# Reading an antibody interface on a tetratricopeptide repeat protein

The starting design is an antibody Fv whose loops rest against a largely helical face of its target, a tetratricopeptide repeat protein from *Luteolibacter rhizosphaerae*.

Target sequence: MDFLLGRVTLIVVSNFTPREMPTIKQAEGLAELGLWEEAWETLDELSALDRIMPPALRIRLDCCPHMNAWLEGMEIAKLLRDGTAENRLAAAHFYLELARLYIENEEWEGARRAVQDCVMALPEGHEELLKDPAIAKMME

Starting design: VH: QVQLVQSGAEVKKPGASVKVSCKASGYTFTKYLHHWVRQAPGQGLEWMGYIDPKKGTTKYNEKFKGKATMTSDTSASTAYMELSSLRSDDTAVYYCARQRPLQVKFDYWGQGTTVTVSS VL: DIVMTQSPSTLSASVGDRVTITCKASQSVSNVVAWYQQKPGKAPKLLISDASTLQSGVPSRFSGSGSGTEFTLTISSLQPDDFATYFCQQNSRNRSTFGQGTKLEIK

Predicted starting complex, target first:
Amino acid sequence: MDFLLGRVTLIVVSNFTPREMPTIKQAEGLAELGLWEEAWETLDELSALDRIMPPALRIRLDCCPHMNAWLEGMEIAKLLRDGTAENRLAAAHFYLELARLYIENEEWEGARRAVQDCVMALPEGHEELLKDPAIAKMME
Amino acid sequence: QVQLVQSGAEVKKPGASVKVSCKASGYTFTKYLHHWVRQAPGQGLEWMGYIDPKKGTTKYNEKFKGKATMTSDTSASTAYMELSSLRSDDTAVYYCARQRPLQVKFDYWGQGTTVTVSS
Amino acid sequence: DIVMTQSPSTLSASVGDRVTITCKASQSVSNVVAWYQQKPGKAPKLLISDASTLQSGVPSRFSGSGSGTEFTLTISSLQPDDFATYFCQQNSRNRSTFGQGTKLEIK
């Protein structure tokens, strides 16, 4: 993935005064306020190494459904879905939103695959998915 | 029948504003992003931005931030683009086009709206 | 922004010719590329999506190929209806950029 630029990772995250460079914490705050494009742009100011760290990737993935960055989200979710519980939860949330998009568009094979990916990322969330009948139908 | 019908041609003076409409029919308006593309006389296509009528959000080409404002009226299945502080170099044909979020293609386009800005 | 550079800008050809138009991206766009045909006074018409997927109703003489940074549109045997301007488009993150266009003229 060209927008992530490599595999070597080293995280340095710091808070600065208002006139200082953006940080992961600033991007997180922007995303919490629903300022998805601004959060994404803030993360683009990180070094190439910091951009591929899980905290940055989780924030990007949270932005993706809101920015219609679905293809980018699919790539990021692949990086997170086999990781820590926190990373797998972020991937599962993305796959759930992707499944809902497919269902709205009546693209049933895509919806089935996205629900399956959601369950594979977070198996313990299986019963919560069954509460939505449209999602449950995709789980047969 | 999928159709996007745009408002008629406009002639404006520098400094005025114009609002172009794009009325959708034959599909569920909120399932699609609606993009705006301009084409100056004798020039190529230039992407301006889109509106997501479901989320109520927009994305702009940086070149047109502050120049263009994109809105929609879901009850009328209509997308709008307003151009402010018109200059002669805003003279162009303006197209709307639709896109499914997972289908990165513009499959249907409006007929275009000619905006002419002259003193 | 990702720059899409088309070549050639103008192409003269005869009915029956095989024609190839090339589009280069300034950075990788995977296969998120479409091709459009535009005739004077009309809106662009989608021909190819996802670099190579032919749209319904588009004649099979049109084909697309490529991935990453280099993409081509090929017309295997030109017909009179094919004389028009052609544009490539990338749409990564739903931030589109178009190539500058290729005018295909009758020789």
């Amino acid at each position: 993935m060209d927008f992530l630029l490599g595999r070597v990772t080293l995280i340095v995250v710091s808070n600065f005064t208002p006139r200082e460079m953006p940080t992961i914490k600033q991007a997180e705050g922007l995303a919490e306020l629903g300022l998805w494009e601004e959060a994404w742009e803030t993360l683009d100011e990180l070094s190439a190494l910091d951009r591929i760290m899980p905290p940055a990737l989780r924030i990007r993935l949270d932005c993706c459904p809101h920015m219609n960055a679905w293809l980018e989200g699919m790539e990021i979710a692949k990086l997170l879905r086999d990781g820590t519980a926190e990373n797998r939860l972020a991937a599962a949330h993305f796959y759930l939103e992707l499944a809902r998009l497919y269902i709205e568009n009546e693209e049933w094979e895509g919806a089935r695959r996205a629900v399956q990916d959601c369950v594979m990322a977070l198996p313990e969330g299986h019963e919560e998915l069954l509460k939505d009948p449209a999602i449950a139908k995709m789980m047969e | 029948q999928v159709q996007l019908v745009q408002s008629g041609a406009e002639v404006k003076k520098p400094g005025a504003s114009v609002k172009v409409s794009c009325k959708a029919s034959g599909y569920t308006f909120t399932k699609y992003l609606h993009h705006w593309v301009r084409q100056a006389p004798g020039q190529g296509l230039e992407w301006m931005g889109y509106i997501d009528p479901k989320k109520g959000t927009t994305k702009y080409n940086e070149k047109f931030k502050g120049k263009a404002t994109m809105t929609s009226d879901t009850s009328a299945s209509t997308a709008y683009m307003e151009l402010s502080s018109l200059r002669s170099d805003d003279t162009a044909v303006y197209y709307c086009a639709r896109q499914r979020p997972l289908q990165v293609k513009f499959d249907y386009w409006g007929q275009g709206t000619t905006v002419t800005v002259s003193s | 922004d990702i720059v899409m550079t088309q070549s050639p800008s103008t192409l003269s050809a005869s009915v029956g010719d095989r024609v190839t138009i090339t589009c280069k991206a300034s950075q990788s766009v995977s296969n998120v590329v479409a091709w459009y045909q535009q005739k004077p006074g009309k809106a662009p018409k989608l021909l190819i999506s996802d670099a190579s997927t032919l749209q319904s109703g588009v004649p099979s003489r049109f084909s697309g190929s490529g991935s990453g940074t280099e993409f081509t549109l090929t017309i295997s045997s030109l017909q009179p209806d094919d004389f028009a301007t052609y544009f490539c488009q990338q749409n990564s993150r739903n931030r589109s950029t178009f190539g500058q266009g290729t005018k295909l003229e009758i020789k």

Residues are numbered sequentially along each chain. In the middle of the site, heavy-chain Leu33 and Asp52 and light-chain Asn94 gather around the target's loop residue Asn68. Heavy-chain Leu102 lies against a hydrophobic patch formed by target Trp70, Leu98, Leu101 and Tyr102. Heavy-chain Lys54, Lys59 and Arg100 form salt bridges with target Glu104, Glu37 and Glu107, respectively.

All structures here are models, and the binding effects estimated from them have not been tested experimentally. Each trial is built on, and compared with, the best design so far, called the template.

## Around the target's Asn68 loop and the adjoining helix

Trial 1: What does heavy-chain p.Tyr50Ser do in CDR-H2?

Prediction: Computed binding stays about the same. The tyrosine only grazes target Met67 and Asn68, and serine makes no lasting contact, so the ring appears to contribute little here. The starting design remains the template.

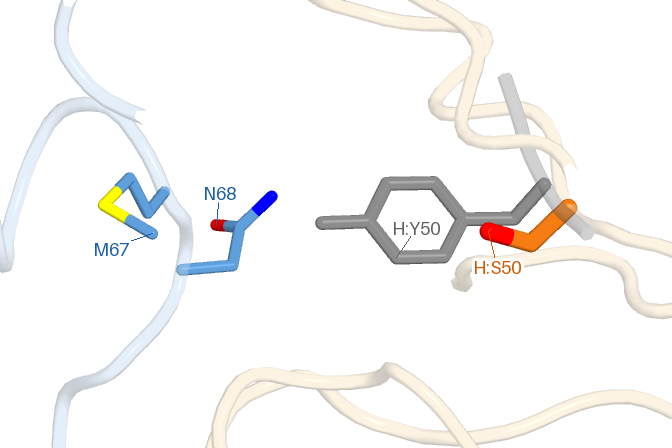
Heavy-chain p.Tyr50Ser beside target Met67 and Asn68, with the old side chain gray, the new one orange and target residues blue. Dashes in these pictures mark polar contacts in a single prediction; the text goes by what most predictions agree on, which may be fewer bonds.

Trial 2: How does light-chain p.Val32Phe fare in CDR-L1?

Prediction: Predicted affinity rises. Valine hardly reaches target Leu71, whereas phenylalanine rests against both Leu71 and Glu72, probably covering helix surface that the shorter side chain leaves exposed. Light-chain Ser30 also gains a hydrogen bond to target Glu75, and light-chain Arg93 now meets target Ala69. This variant becomes the template.

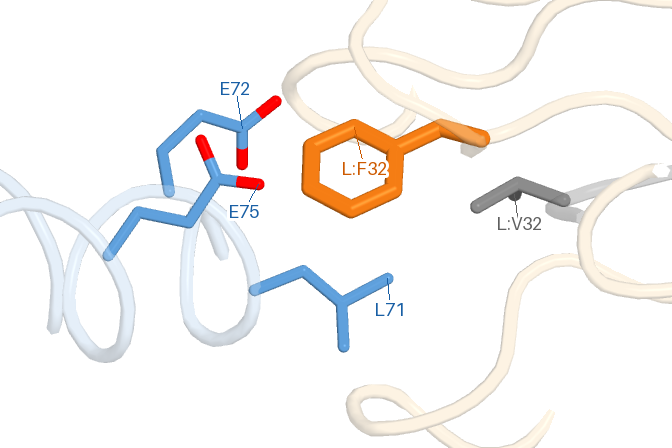
Light-chain p.Val32Phe with target Leu71, Glu72 and Glu75.

Trial 3: What follows from heavy-chain p.Tyr50Val/light-chain p.Arg93Asp?

Prediction: Computed binding goes down sharply, and the template stays. In the template, heavy-chain Tyr50 hydrogen-bonds to target Asn68, while light-chain Arg93 in CDR-L3 touches target Trp40 and Ala69 and bonds through its backbone to Glu72. The variant has no reliable modelled placement. Aspartate may be repelled by this acidic region, but the mutations' effects cannot be separated.

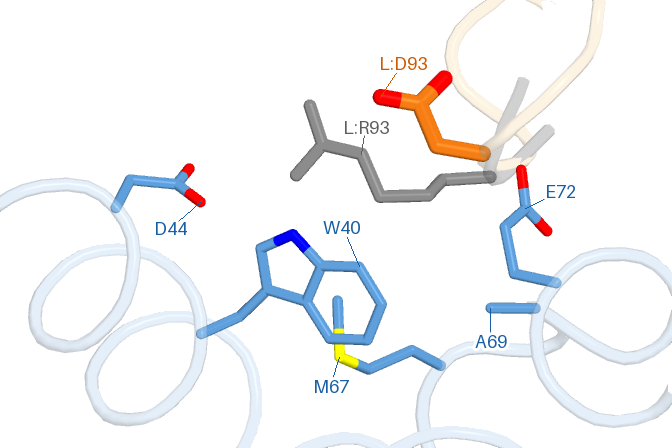
Light-chain p.Arg93Asp, overlaid on the template's pose, with target Trp40, Asp44, Met67, Ala69 and Glu72.

Trial 4: What about light-chain p.Ser30Thr/p.Asn94Asp?

Prediction: Predicted affinity is far lower, so neither mutation is kept. Light-chain Ser30 and Asn94 hydrogen-bond to target Glu75 and the Asn68 backbone, respectively, but the variant's contacts are uncertain. Aspartate lacks asparagine's side-chain hydrogen-bond donor, and threonine adds a methyl group. Either could disturb these bonds.

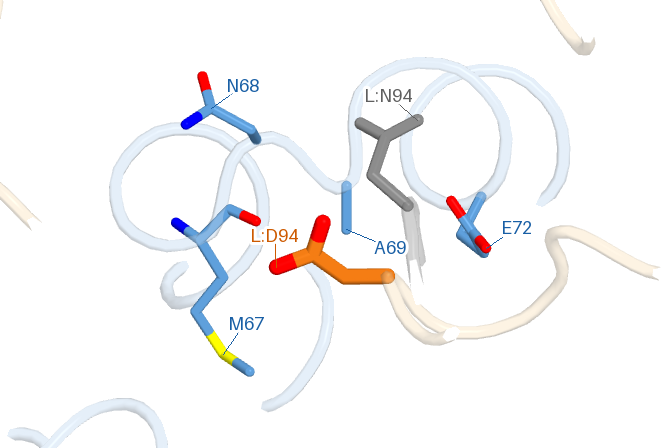
Light-chain p.Asn94Asp near target Met67, Asn68, Ala69 and Glu72.

Trial 5: How does CDR-H2 respond to heavy-chain p.Lys55Gln/p.Lys59Glu?

Prediction: Predicted affinity falls steeply, leaving the template unchanged. Heavy-chain Lys55 only skims target Pro65, Asn68 and Trp70, but Lys59 pairs with target Glu37 and hydrogen-bonds to the Met67 backbone. The variant cannot be positioned with confidence. Reversing the charge opposite Glu37 is a plausible cause, though losing the other lysine may contribute.

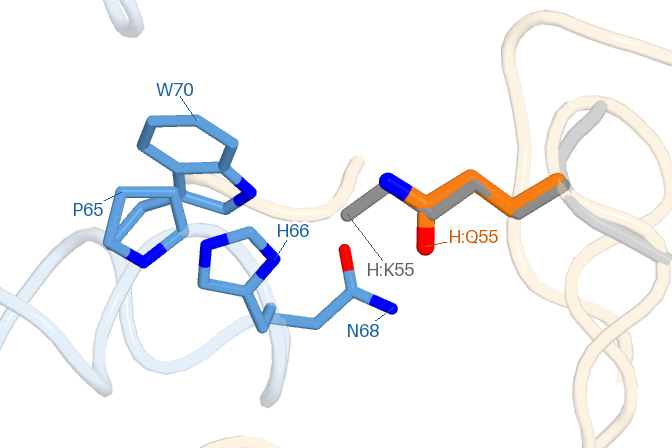
Heavy-chain p.Lys55Gln, overlaid on the template's pose, with target Pro65, His66, Asn68 and Trp70.

Trial 6: Does light-chain p.Ser30Arg make a difference in CDR-L1?

Prediction: Computed binding holds level, and the template stays. Serine's hydrogen bond to target Glu75 gives way to packing against the same residue, with no salt bridge despite the opposite charges. Light-chain Arg93 also loses contact with target Ala69. The exchange seems roughly even.

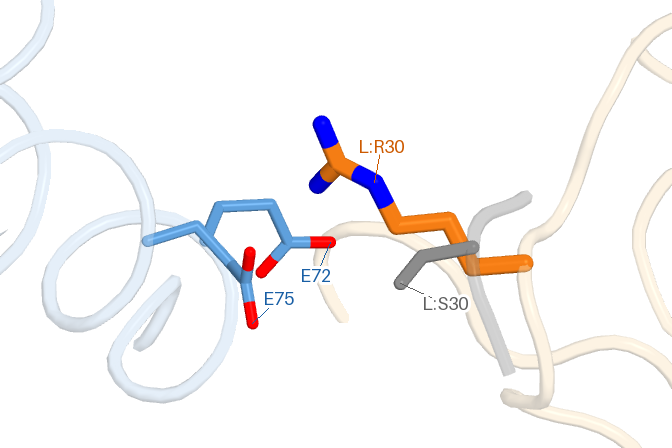
Light-chain p.Ser30Arg beside target Glu72 and Glu75.

## The heavy-chain loops around the hydrophobic patch

Trial 7: What happens with heavy-chain p.Lys54Phe/p.Val104Met, in CDR-H2 and CDR-H3?

Prediction: Computed binding goes down by a wide margin, and the pair is set aside. In this template, heavy-chain Lys54 and Val104 only brush target Glu104 and Leu71, respectively. No dependable bound arrangement emerges for the variant. Such light contacts do not explain the drop, although added bulk or lost positive charge might.

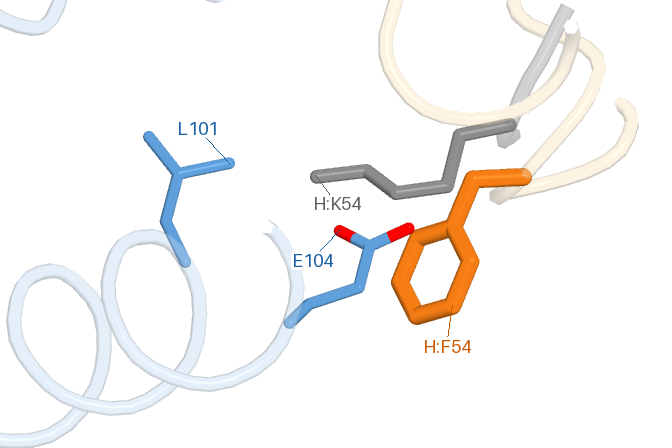
Heavy-chain p.Lys54Phe with target Leu101 and Glu104.

Trial 8: Where does heavy-chain p.Asp52Asn/p.Leu102Val lead?

Prediction: Predicted affinity is essentially unchanged, so the template stays. Heavy-chain position 52 makes only glancing contact with target Asn68 as either residue. At position 102, valine keeps target Trp70 and Tyr102 but gives up Leu98 and Leu101, suggesting that the aromatic part of the patch matters most.

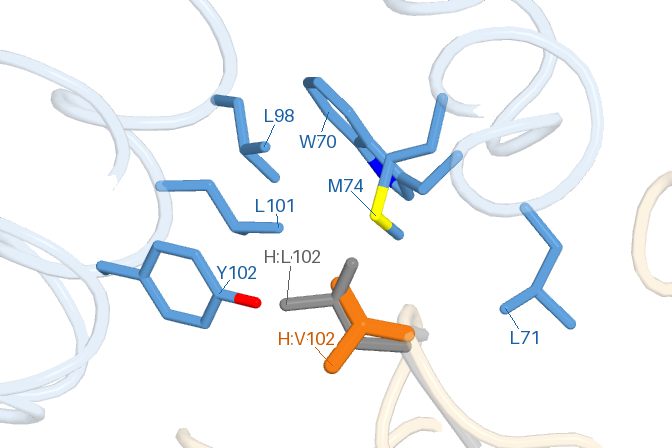
Heavy-chain p.Leu102Val among target Trp70, Leu71, Met74, Leu98, Leu101 and Tyr102.

Trial 9: What is the effect of heavy-chain p.Gln103Glu in CDR-H3?

Prediction: Computed binding goes up, and the mutation joins the template. Both the amide and its similarly sized acidic replacement scarcely reach target Leu71. Meanwhile, heavy-chain Tyr50 and Lys59 lose their hydrogen bonds to target Asn68 and Met67, and heavy-chain Leu102 leaves target Leu98. The contacts do not account for the gain.

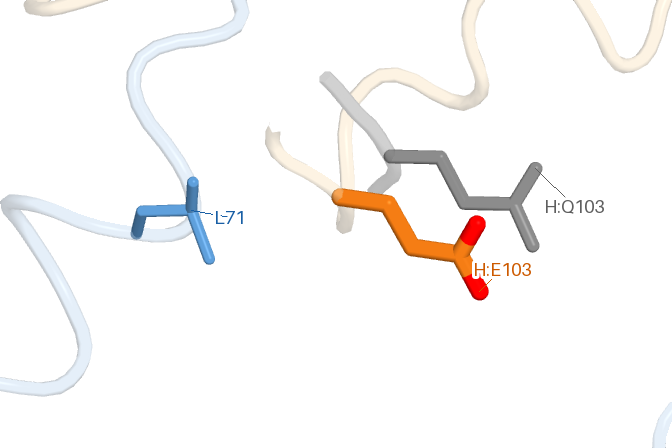
Heavy-chain p.Gln103Glu next to target Leu71.

## The light-chain side of the site

Trial 10: What does the reversion, light-chain p.Phe32Val, do in this template?

Prediction: Predicted affinity falls. The ring lies along target Leu71, Glu72 and Glu75, while valine holds no steady contact, and light-chain Ser30 loses its bond to Glu75. This mirrors trial 2 and supports the idea that reach across the helix matters. Phenylalanine stays.

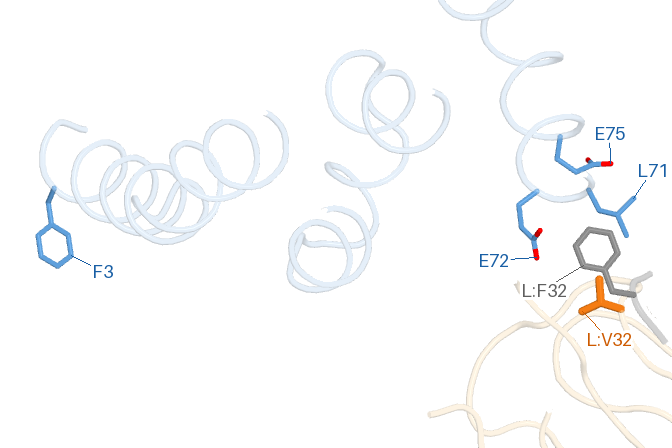
Light-chain p.Phe32Val with target Phe3, Leu71, Glu72 and Glu75.

Trial 11: How does light-chain p.Arg93Ser fare?

Prediction: There is no clear change in computed binding, and the template stays. Serine gives up arginine's packing against target Trp40 and Glu72 but keeps the backbone hydrogen bond to Glu72. Its neighbours may compensate: light-chain Asn94 settles against target Asn68, and light-chain Arg95 gains a salt bridge to target Glu37.

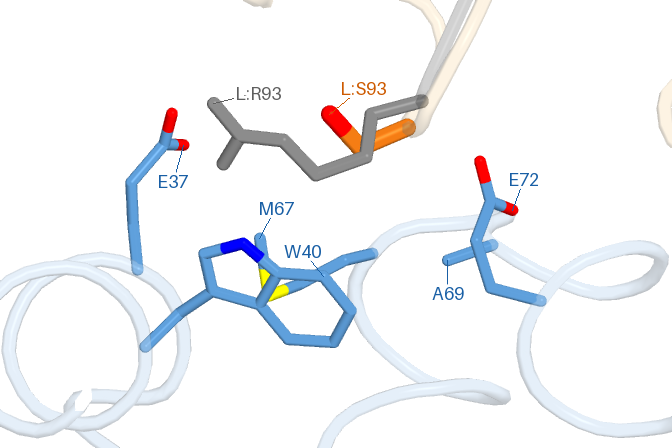
Light-chain p.Arg93Ser among target Glu37, Trp40, Met67, Ala69 and Glu72.

Trial 12: What comes of heavy-chain p.Pro101Asp/light-chain p.Ser28Lys?

Prediction: Predicted affinity is much lower, and neither mutation carries forward. Heavy-chain Pro101 rests on target Asn68, whereas aspartate contacts target Leu101. Light-chain Ser28 touches target Asp2 and hydrogen-bonds to its backbone, but lysine finds no stable partner. Heavy-chain Lys54 also loses its salt bridge to target Glu104. Removing proline may loosen CDR-H3, though either mutation could be responsible.

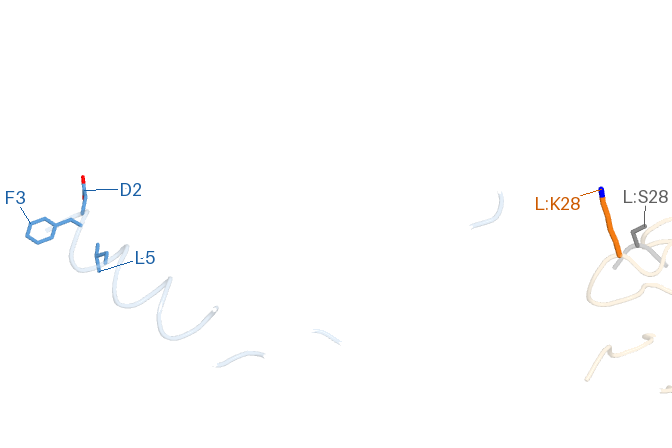
Light-chain p.Ser28Lys near target Asp2, Phe3 and Leu5.

## Across the site, from target Asn105 to Glu37

Trial 13: What does heavy-chain p.Arg100Tyr/p.Leu102Val do in CDR-H3?

Prediction: Predicted affinity is higher, making this the template. Arginine's salt bridge to target Glu107 is replaced by a tyrosine that lies against target Tyr102 and Asn105 and hydrogen-bonds to the latter. Valine retains target Trp70 and Tyr102 but loses Leu101, and heavy-chain Lys59 regains its bond to the target's Met67 backbone. A ring bearing a hydroxyl may suit this partly aromatic, partly polar surface, but the gain belongs to the pair.

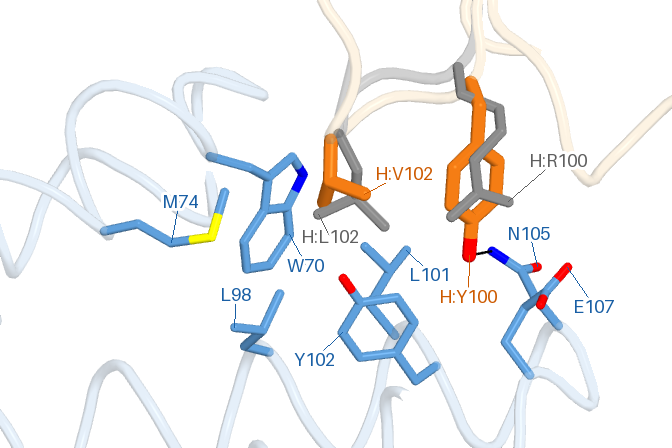
Heavy-chain p.Arg100Tyr/p.Leu102Val with target Trp70, Met74, Leu98, Leu101, Tyr102, Asn105 and Glu107.

Trial 14: How does CDR-L3 respond to light-chain p.Arg95Gly?

Prediction: Computed binding is about level, so the template stays. Glycine removes a salt bridge to target Glu37. Heavy-chain Lys59 and light-chain Ser92 and Asn94 also lose hydrogen bonds to target Met67, Glu72 and Asn68, respectively. New contacts may offset this, as heavy-chain Lys55 bonds to target Asn68 and heavy-chain Val104 meets target Leu71.

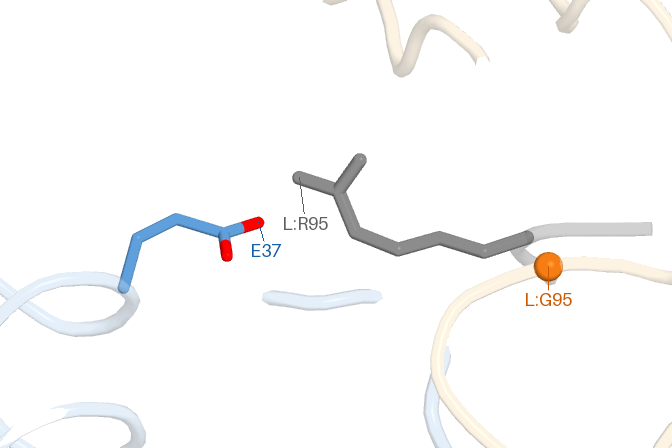
Light-chain p.Arg95Gly beside target Glu37.

Trial 15: What about heavy-chain p.Lys31Asn/p.Val104Ser, in CDR-H1 and CDR-H3?

Prediction: Computed binding goes up, and both mutations enter the template. Lysine touches target Asn105 and forms a salt bridge with Glu107. Asparagine gives up Glu107 but stays against Asn105 and hydrogen-bonds to its backbone. Heavy-chain position 104 only grazes target Leu71 either way. Elsewhere, heavy-chain Val102 gains target Leu98, while light-chain Phe32 loses target Glu75. The short amide may fit this helix end well, although neither mutation is tested alone.

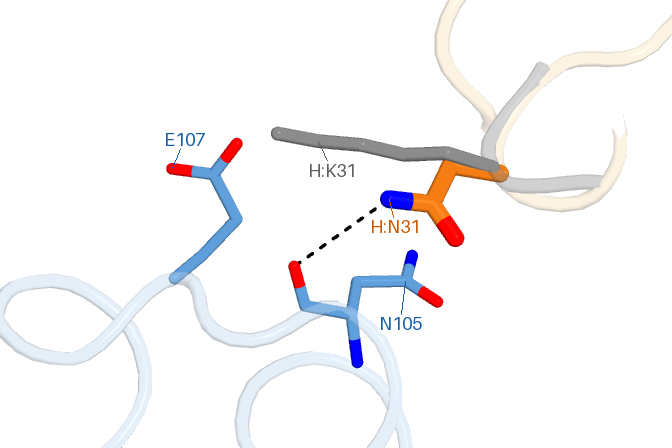
Heavy-chain p.Lys31Asn with target Asn105 and Glu107.

Trial 16: What is the effect of heavy-chain p.Leu33Val in CDR-H1?

Prediction: Predicted affinity falls, and leucine stays. It sits against target Asn68, which the shorter valine hardly reaches. Light-chain Arg93 also loses its salt bridge to target Glu37 and its packing with Trp40 and Glu72, although light-chain Phe32 recovers target Glu75. Leucine's length may help seat both chains.

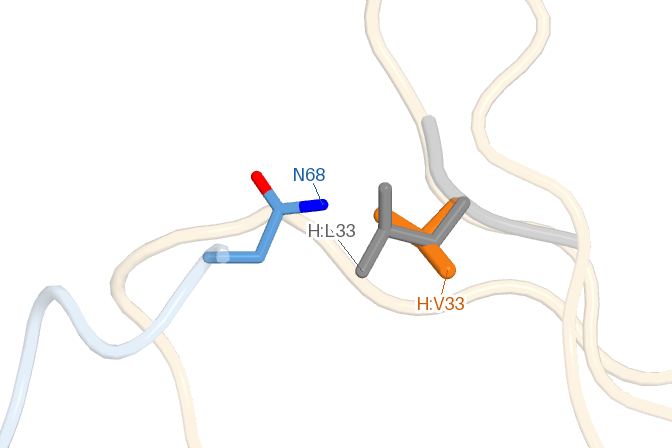
Heavy-chain p.Leu33Val beside target Asn68.

## The whole interface

The best design in the series comes from trial 15, with predicted affinity far higher than the starting design's. It carries heavy-chain p.Lys31Asn/p.Arg100Tyr/p.Leu102Val/p.Gln103Glu/p.Val104Ser and light-chain p.Val32Phe.

Final design: VH: QVQLVQSGAEVKKPGASVKVSCKASGYTFTNYLHHWVRQAPGQGLEWMGYIDPKKGTTKYNEKFKGKATMTSDTSASTAYMELSSLRSDDTAVYYCARQYPVESKFDYWGQGTTVTVSS VL: DIVMTQSPSTLSASVGDRVTITCKASQSVSNFVAWYQQKPGKAPKLLISDASTLQSGVPSRFSGSGSGTEFTLTISSLQPDDFATYFCQQNSRNRSTFGQGTKLEIK

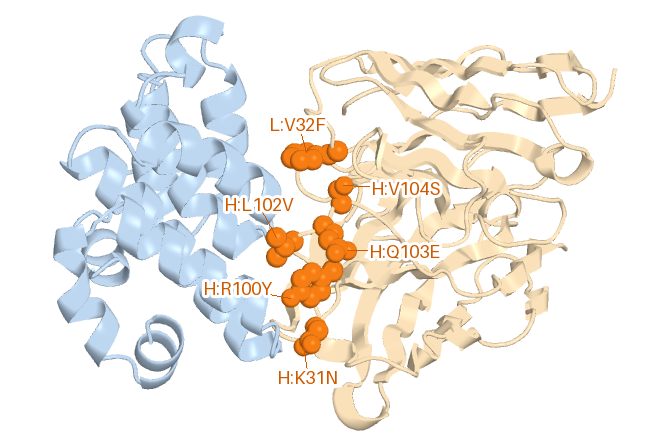
The whole final complex, with the target pale blue, the binder pale orange and side chains that differ from the start shown as orange spheres.

Against this target, the predictions favor phenylalanine at light-chain position 32 to cover target Leu71 and Glu72, and leucine at heavy-chain position 33 to reach target Asn68. Single mutations support both choices, as well as heavy-chain Glu103, whose benefit is unexplained. Heavy-chain Asp52 and light-chain Asn94 supply hydrogen bonds around target Asn68, and heavy-chain Lys59 offers a positive charge to target Glu37.

Around target Trp70, Tyr102 and Asn105, the predictions favor hydrophobic packing bordered by neutral hydrogen-bonding groups. Heavy-chain Tyr100 with Val102, and Asn31 with Ser104, are supported as pairs, each at the cost of a salt bridge. Light-chain Arg93 and Arg95 each appear individually replaceable by a small neutral residue.

The predictions argue against shrinking light-chain Phe32 or heavy-chain Leu33 to valine. They also suggest avoiding acidic side chains at heavy-chain positions 59 and 101 and light-chain positions 93 and 94, and bulky hydrophobic ones at heavy-chain positions 54 and 104, though these warnings all rest on paired mutations.